Scientist: The target is RecX, a regulatory protein from Actinomycetes. Its sequence is MSGTPSSPSTPPGNSRGRRGDAPADPEAKAREACLRLLSASPRTRAQLADALRRRNIPDDVAERVLGRFTDVGLIDDEAFAQAWVQSRHTGRGLARRALAAELRHRGVADDTVNEAVESLDPAREEETARALVTRRLRATRGADPAKRMRRLVGMLARKGYPPGLSYRVVKEALAEEGADLDSVPDPQEPLD

The starting minibinder is MSKAEEIFERAKELAREMKEKGEPLSAIEKLAVLLIGQILKDEKPSEEERKIILEFLKFVYSQ

Folding the sequences together gives this model.
């Protein structure tokens, strides 16, 4: 029991819940936090703003620090988005729709998201879809053709590929394997 | 062309000298931002340049 706290670091158990005060020297704390976070990995401006808000940094101070780091190129949502698109398409096979959703979730502005996903060549996107299907084709051989179609199209859908492209890619892969095209559903048939 | 790393090492020396002369951190910071801008000339920094700029600003703020 602290009768007289000699240090302001004493937890709020003795005070009546006045917590969330701005830190002493909030600009120094904001700079330190941003440099630590940026040293670990690239961040979006929104991610850093959220981190500063959680540290009770006043908005005007946060905007000043974030602007400064933007001015020197340490915060660059365009560069972040371009790198994200290439890394996640190459590493996870994500298509434009899924990539855009991930970037928006990280607070990247719509115009920047759109420019980044447009940098992904549609031919490359389709090539990736075909590679994903080919890699999984053998694992579905035990199922009838309609079930194989649903599984493979579903996999592409979860990665953000449009239904028309997904159906066409899977249908062509099954045909190349020798599957009977007459047993493959039309692209407009409902999928479970 | 001279390396950005060499330029920033000399910039650290200048920042230290300014601090020793009693310049406020705000003045040192403003000069640091200006120097970074002149070196980059409105280009986006390379990954190496980002690392060097990060280290430079850590030095400026840790004094």
């Amino acid at each position: 029991m602290s009768g007289t706290p000699s240090s302001p670091s004493t937890p709020p158990g003795n005070s009546r819940g006045r917590r969330g005060d701005a830190p002493a020297d909030p600009e120094a704390k904001a700079r330190e936090a941003c440099l630590r976070l940026l040293s670990a990995s690239p961040r979006t401006r929104a991610q850093l703003a959220d981190a500063l808000r959680r540290r009770n940094i006043p908005d005007d101070v946060a905007e000043r620090v974030l602007g400064r780091f933007t001015d020197v190129g340490l915060i660059d949502d365009e560069a972040f988005a371009q790198a994200w698109v290439q890394s996640r398409h190459t590493g996870r096979g994500l298509a434009r729709r899924a990539l855009a959703a991930e970037l928006r979730h990280r607070g990247v502005a719509d115009d920047t998201v759109n420019e980044a996903v447009e940098s992904l060549d549609p031919a490359r996107e389709e090539e990736t879809a075909r590679a994903l299907v080919t890699r999984r084709l053998r694992a579905t051989r035990g199922a009838d053709p309609a079930k194989r179609m649903r599984r493979l199209v579903g996999m592409l859908a979860r990665k953000g590929y449009p239904p028309g492209l997904s159906y066409r890619v899977v249908k062509e892969a099954l045909a190349e394997e020798g599957a009977d095209l007459d047993s493959v559903p039309d692209p407009q048939e409902p999928l479970d | 062309m001279s390396k950005a790393e060499e330029i920033f090492e000399r910039a650290k020396e200048l920042a230290r000298e300014m601090k020793e002369k009693g310049e406020p951190l705000s003045a040192i910071e403003k000069l640091a931002v200006l120097l970074i801008g002149q070196i980059l000339k409105d280009e986006k920094p390379s990954e190496e340049e980002r690392k060097i700029i990060l280290e430079f600003l850590k030095f400026v703020y840790s004094q």

Where do they meet?

Colleague: On a patch of target helices and loops, where hydrophobic Leu35, Leu38, Phe69, Val72 and Leu74 lie among charged residues. All structures and outcomes here are computed, not measured.

Scientist: Does the first trial, E29Q with R50K, improve binding, or is it a liability?

Colleague: It's a large predicted liability. Binder Glu29 starts out salt-bridged to target Arg68, and binder Arg50 hydrogen-bonds to the target backbone at Gly73 and Leu74. The variant cannot be placed reliably. Glutamine lacks the charge and lysine has fewer hydrogen-bonding options, so either swap could be responsible.

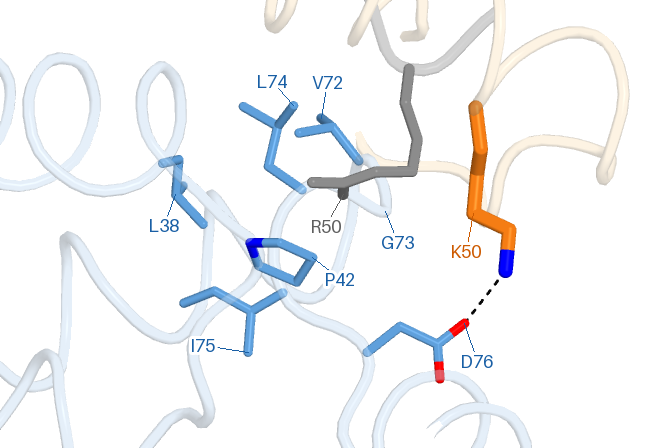
R50K near target Gly73 and Leu74, with the old side chain gray, the new one orange and target residues blue. These views use one predicted model apiece and draw its polar contacts as dashes; the description keeps to bonds found in a majority of the models.

Scientist: Up, down or flat: binding after E29R, V33L, I36L and I53Q?

Colleague: Far down in the prediction, with no dependable pose. Arginine at binder position 29 would probably repel target Arg68. The other swaps alter side chains resting against target Val72 and Leu74, so the blame cannot be assigned.

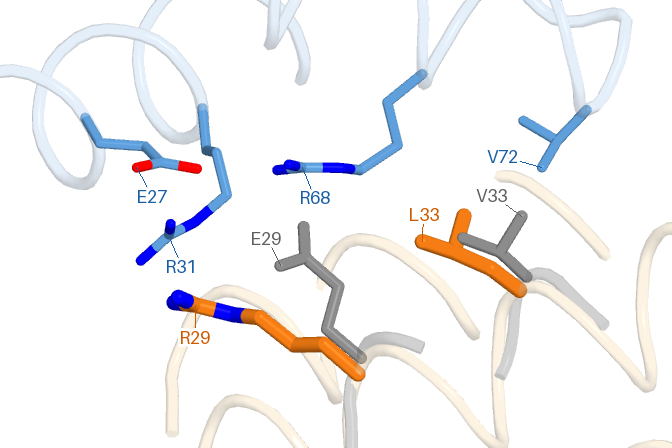
E29R and V33L, overlaid on the earlier pose, near target Arg68 and Val72.

Scientist: Say whether combining L14K, V33A, I36S and Y61L raises binding.

Colleague: It doesn't; predicted binding falls sharply, and placement is uncertain. Binder Leu14 has no steady target contact, but Val33 and Ile36 cover target Val72, and binder Tyr61 meets target Arg31, Leu35 and Phe69. Shrinking these together may remove too much packing.

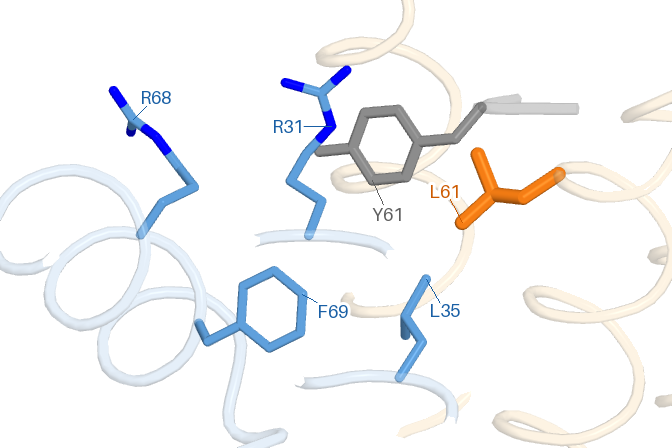
Y61L near target Arg31, Leu35 and Phe69.

Scientist: Does the binder bind better with I36A and K44Y?

Colleague: Yes, it's predicted to, and this becomes the baseline. Binder Ala36 still touches target Val72. In the binder's loop, Lys44's salt bridges to target Asp76 and Glu78 give way to a tyrosine lying against target Asp76 and Ala79. Binder Arg50 also gains a backbone hydrogen bond to target Leu38 and contact with Pro42. The fit seems to shift, though neither swap is isolated.

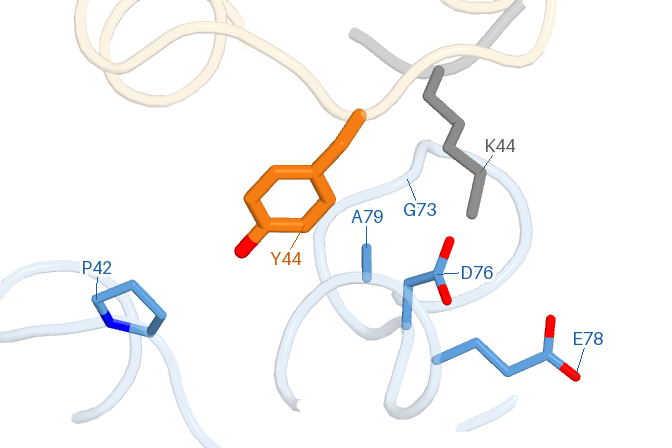
K44Y near target Asp76, Glu78 and Ala79.

Scientist: On that baseline, are V33A, Y44E, L54F and Y61V an improvement or a liability?

Colleague: A severe liability, as modelled, leaving no reliable pose. The binder loses both aromatic contacts, at 44 and 61, while phenylalanine may crowd target Leu38 and Leu74, where binder Leu54 fits.

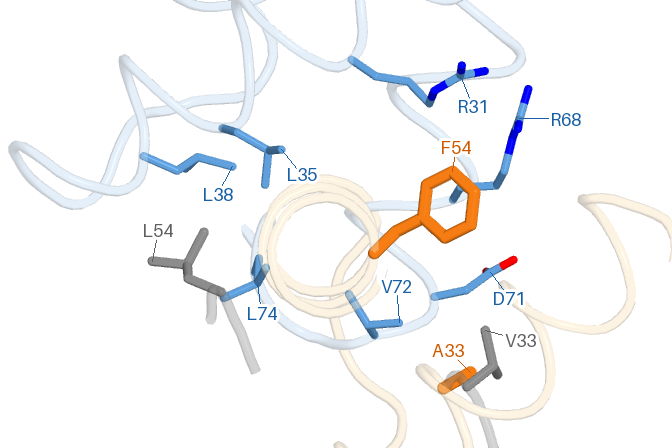
L54F and V33A, overlaid on the earlier pose, near target Leu38, Val72 and Leu74.

Scientist: Is binding up, down or flat after V33D, R50Y, L57I and Y61A?

Colleague: Predicted binding is steeply down, and the arrangement is unresolved. Tyrosine probably cannot reproduce binder Arg50's bond to target Leu38. Aspartate at 33 would neighbour the target's acidic Asp71, and the remaining swaps could loosen packing on target Phe69 and Leu35.

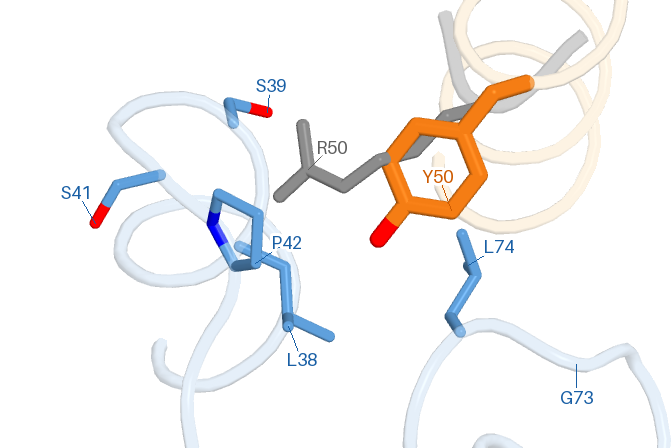
R50Y, overlaid on the earlier pose, near target Leu38, Ser41 and Pro42.

Scientist: Tell me whether V33A with L54I raises binding.

Colleague: It doesn't; computed binding is about flat, so the baseline stays. Binder Ala33 keeps target Asp71 but loses Val72, while binder Ile54 meets target Leu38 and Leu74 as leucine does. Preserving that hydrophobic contact may explain the tolerance.

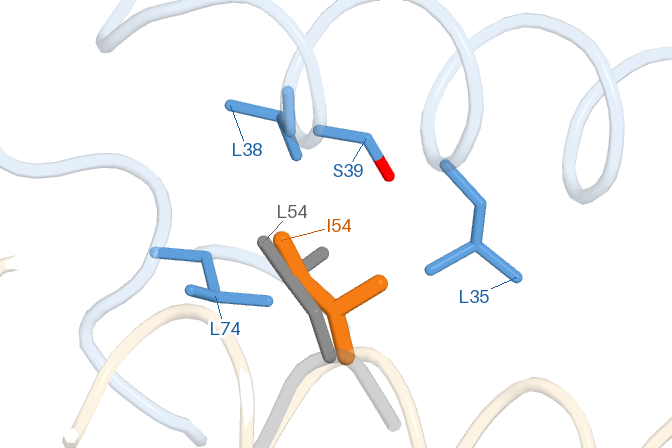
L54I near target Leu38 and Leu74.

Scientist: Is binding better with E5K, I28L, V33A and Y61W?

Colleague: Yes, better by prediction, and all four swaps enter the baseline. On the binder's third helix, Trp61 keeps target Arg31 and Leu35 and adds Arg68 and Phe69. Binder Glu29 moves its salt bridge from target Arg68 to Arg31, and binder Tyr44 trades target Asp76 for Pro42 and Phe80. Binder positions 5 and 28 make no steady target contact, and Ala33 keeps only target Asp71. The broader ring is a plausible cause, but it isn't tested alone.

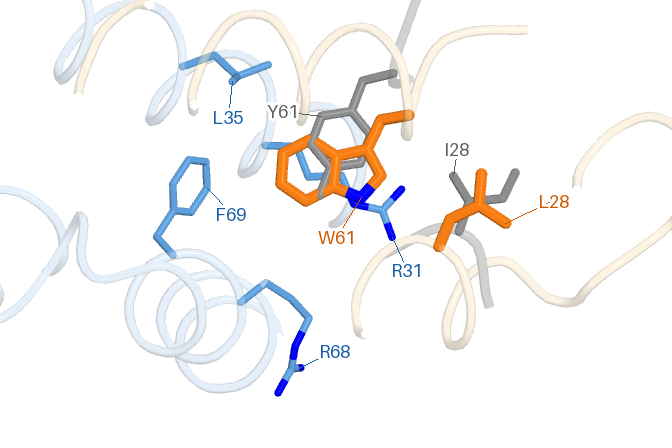
Y61W and I28L, shown with target Arg31, Leu35, Arg68 and Phe69.

Scientist: Do Y44E and W61V help, or are they a liability?

Colleague: They're a major predicted liability, with no trustworthy placement. Valine probably cannot span the tryptophan's surface, and glutamate seems ill suited to the nonpolar target residues around binder Tyr44: Pro42, Ala79 and Phe80.

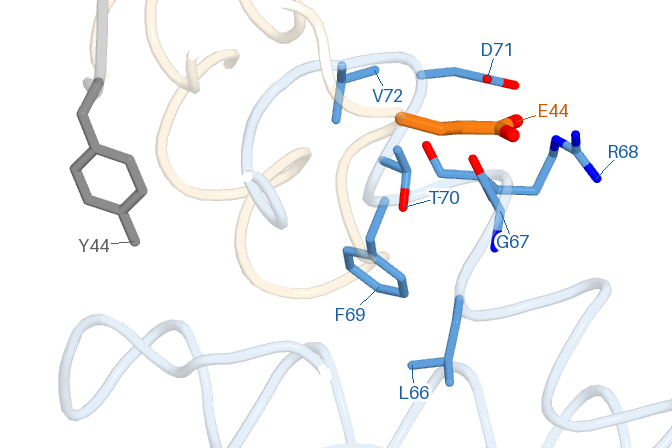
Y44E, overlaid on the earlier pose, shown with target Arg68, Phe69 and Val72.

Scientist: Up, down or flat with R50K and L57F?

Colleague: Far down, as computed, and the pose is uncertain. Both swaps look conservative, but lysine may miss binder Arg50's bond to target Leu38, and phenylalanine may overfill binder Leu57's space against target Phe69 and Val72.

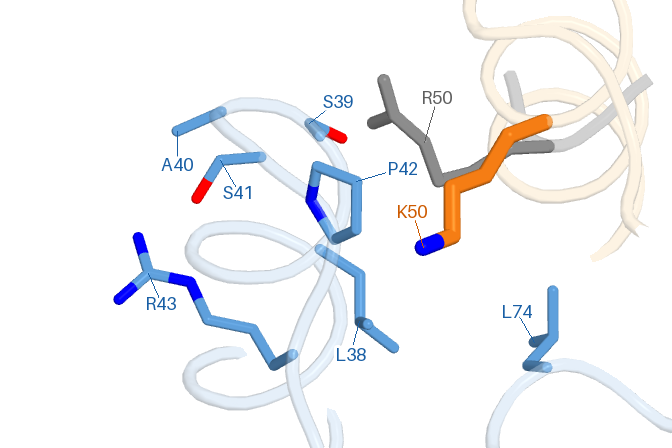
R50K near target Leu38, Pro42 and Leu74.

Scientist: Say whether L25Y, E29I, A36I and L57K raise binding.

Colleague: They don't; they greatly lower predicted binding, and no clear pose emerges. Binder Leu25 only grazes target Arg31, and Ile36 restores a starting residue. Likelier causes are losing the salt bridge to target Arg31 and pushing lysine's charge against target Phe69 and Val72.

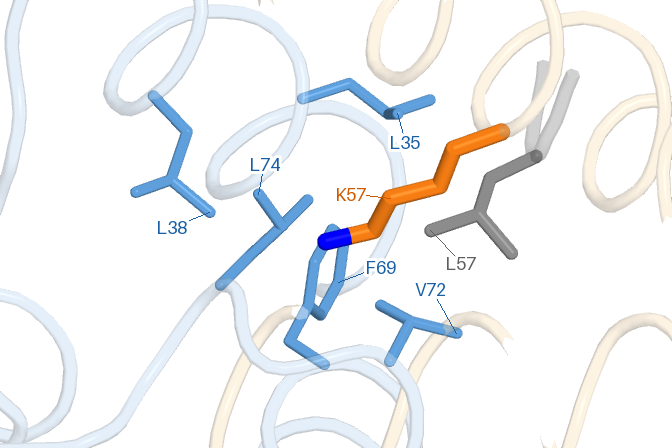
L57K, overlaid on the earlier pose, near target Phe69 and Val72.

Scientist: Does it bind better with R50K and L57N?

Colleague: No, it's predicted to bind much worse, without a settled position. Polar asparagine would cover target Phe69 and Val72 poorly. Lysine again replaces binder Arg50, but never alone, so its own cost is unknown.

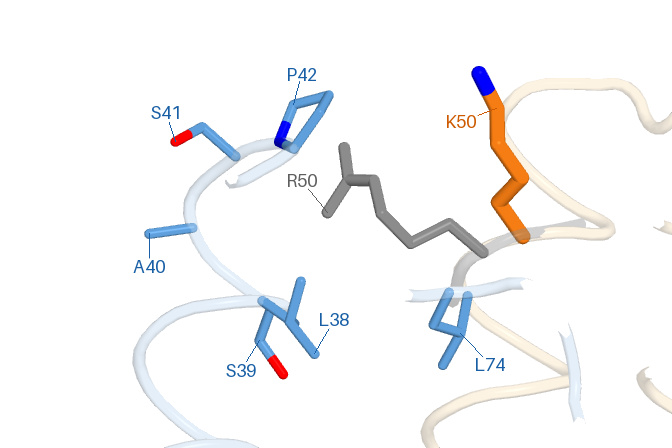
R50K, overlaid on the earlier pose, near target Leu38 and Ser41.

Scientist: Is E29D with I53E an improvement or a liability?

Colleague: A heavy liability in the prediction, with placement in doubt. Aspartate keeps binder Glu29's charge but may not reach target Arg31. Glutamate puts a charge where binder Ile53 nestles against target Val72 and Leu74, and burying charge is usually costly.

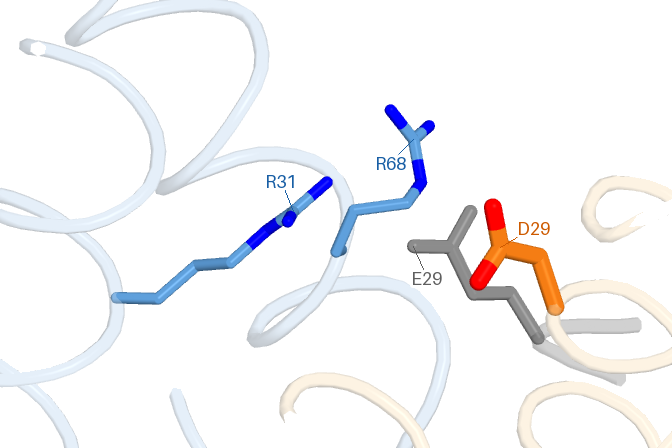
E29D, overlaid on the earlier pose, near target Arg31 and Arg68.

Scientist: After A33I and Y44K, is binding up, down or flat?

Colleague: Modelled binding is sharply down, with no reliable pose. Isoleucine may crowd target Asp71, and lysine gives up the ring against target Pro42, Ala79 and Phe80. The starting binder accommodates Lys44, so context probably matters.

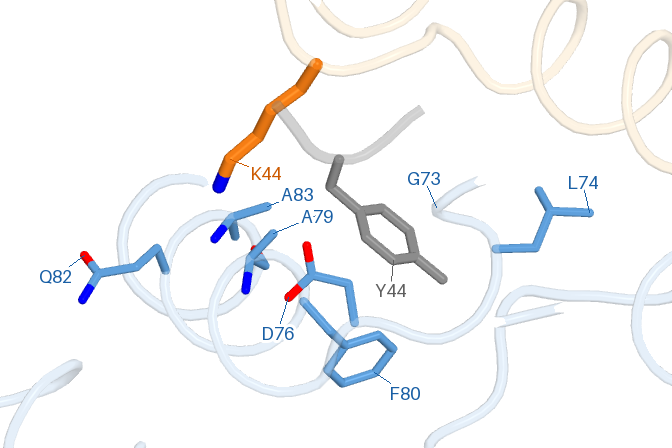
Y44K, overlaid on the earlier pose, near target Asp76, Ala79 and Phe80.

Scientist: Tell me whether P45F, R50F, L54I and W61D raise binding.

Colleague: They don't; expected binding drops steeply, and the fit is undetermined. Binder Pro45 only brushes the target, and L54I is tolerated in an earlier trial. That points toward the loss of binder Arg50's hydrogen bond and Trp61's broad contact.

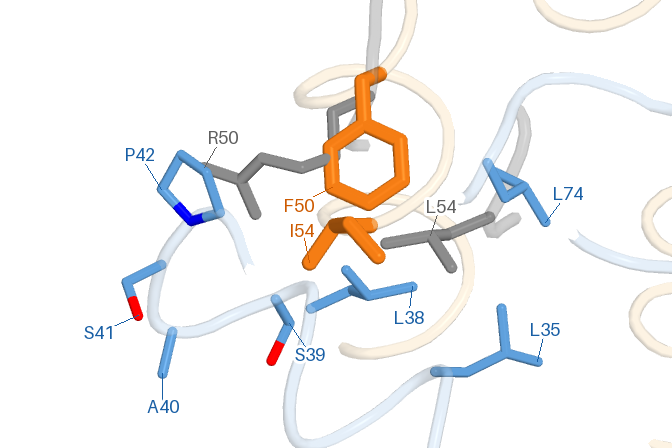
R50F and L54I near target Leu35, Leu38 and Leu74.

Scientist: Does the binder do better with L25E, A36L, Y44K and P45G?

Colleague: No, much worse by prediction, with no convincing placement. Binder Leu25 is peripheral, but the Tyr44 ring is lost, leucine may crowd target Val72, and glycine may loosen the binder's loop. The contacts cannot separate these possibilities.

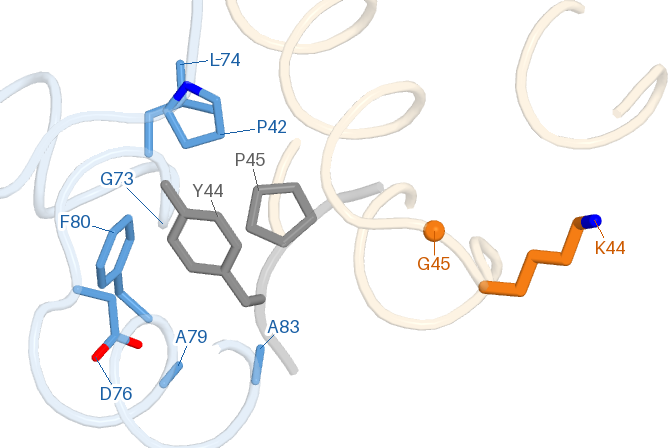
Y44K and P45G, overlaid on the earlier pose, near target Pro42, Gly73 and Phe80.

Scientist: Which design is best overall?

Colleague: The baseline carrying E5K, I28L, V33A, I36A, K44Y and Y61W. It is predicted to bind far better than the start, with a confidently modelled interface. Its sequence is MSKAKEIFERAKELAREMKEKGEPLSALEKLAALLAGQILKDEYPSEEERKIILEFLKFVWSQ

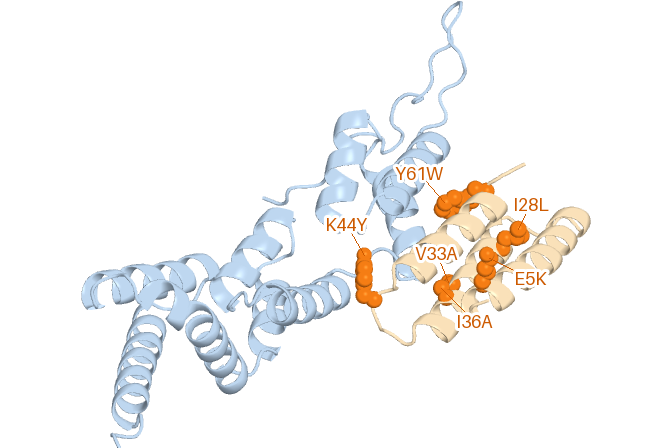
The final complex, with the target pale blue, the binder pale orange and side chains that differ from the start as orange spheres.

Scientist: So what does this target want from a binder?

Colleague: The predictions favor an aliphatic centre, with binder Ile53, Leu54 and Leu57 covering target Leu35, Leu38, Phe69, Val72 and Leu74. Aromatic rings flank it: binder Trp61 against target Arg31, Leu35, Arg68 and Phe69, and binder Tyr44 against target Pro42, Ala79 and Phe80. They also favor keeping binder Arg50 for the backbone of target Leu38, and binder Glu29 for target Arg31. Alanine suffices at binder positions 33 and 36.

They disfavor polar or charged side chains in the centre, extra bulk there, replacing Arg50 or Glu29, and removing either ring. Every trial combines swaps, so each preference for a single position remains an inference.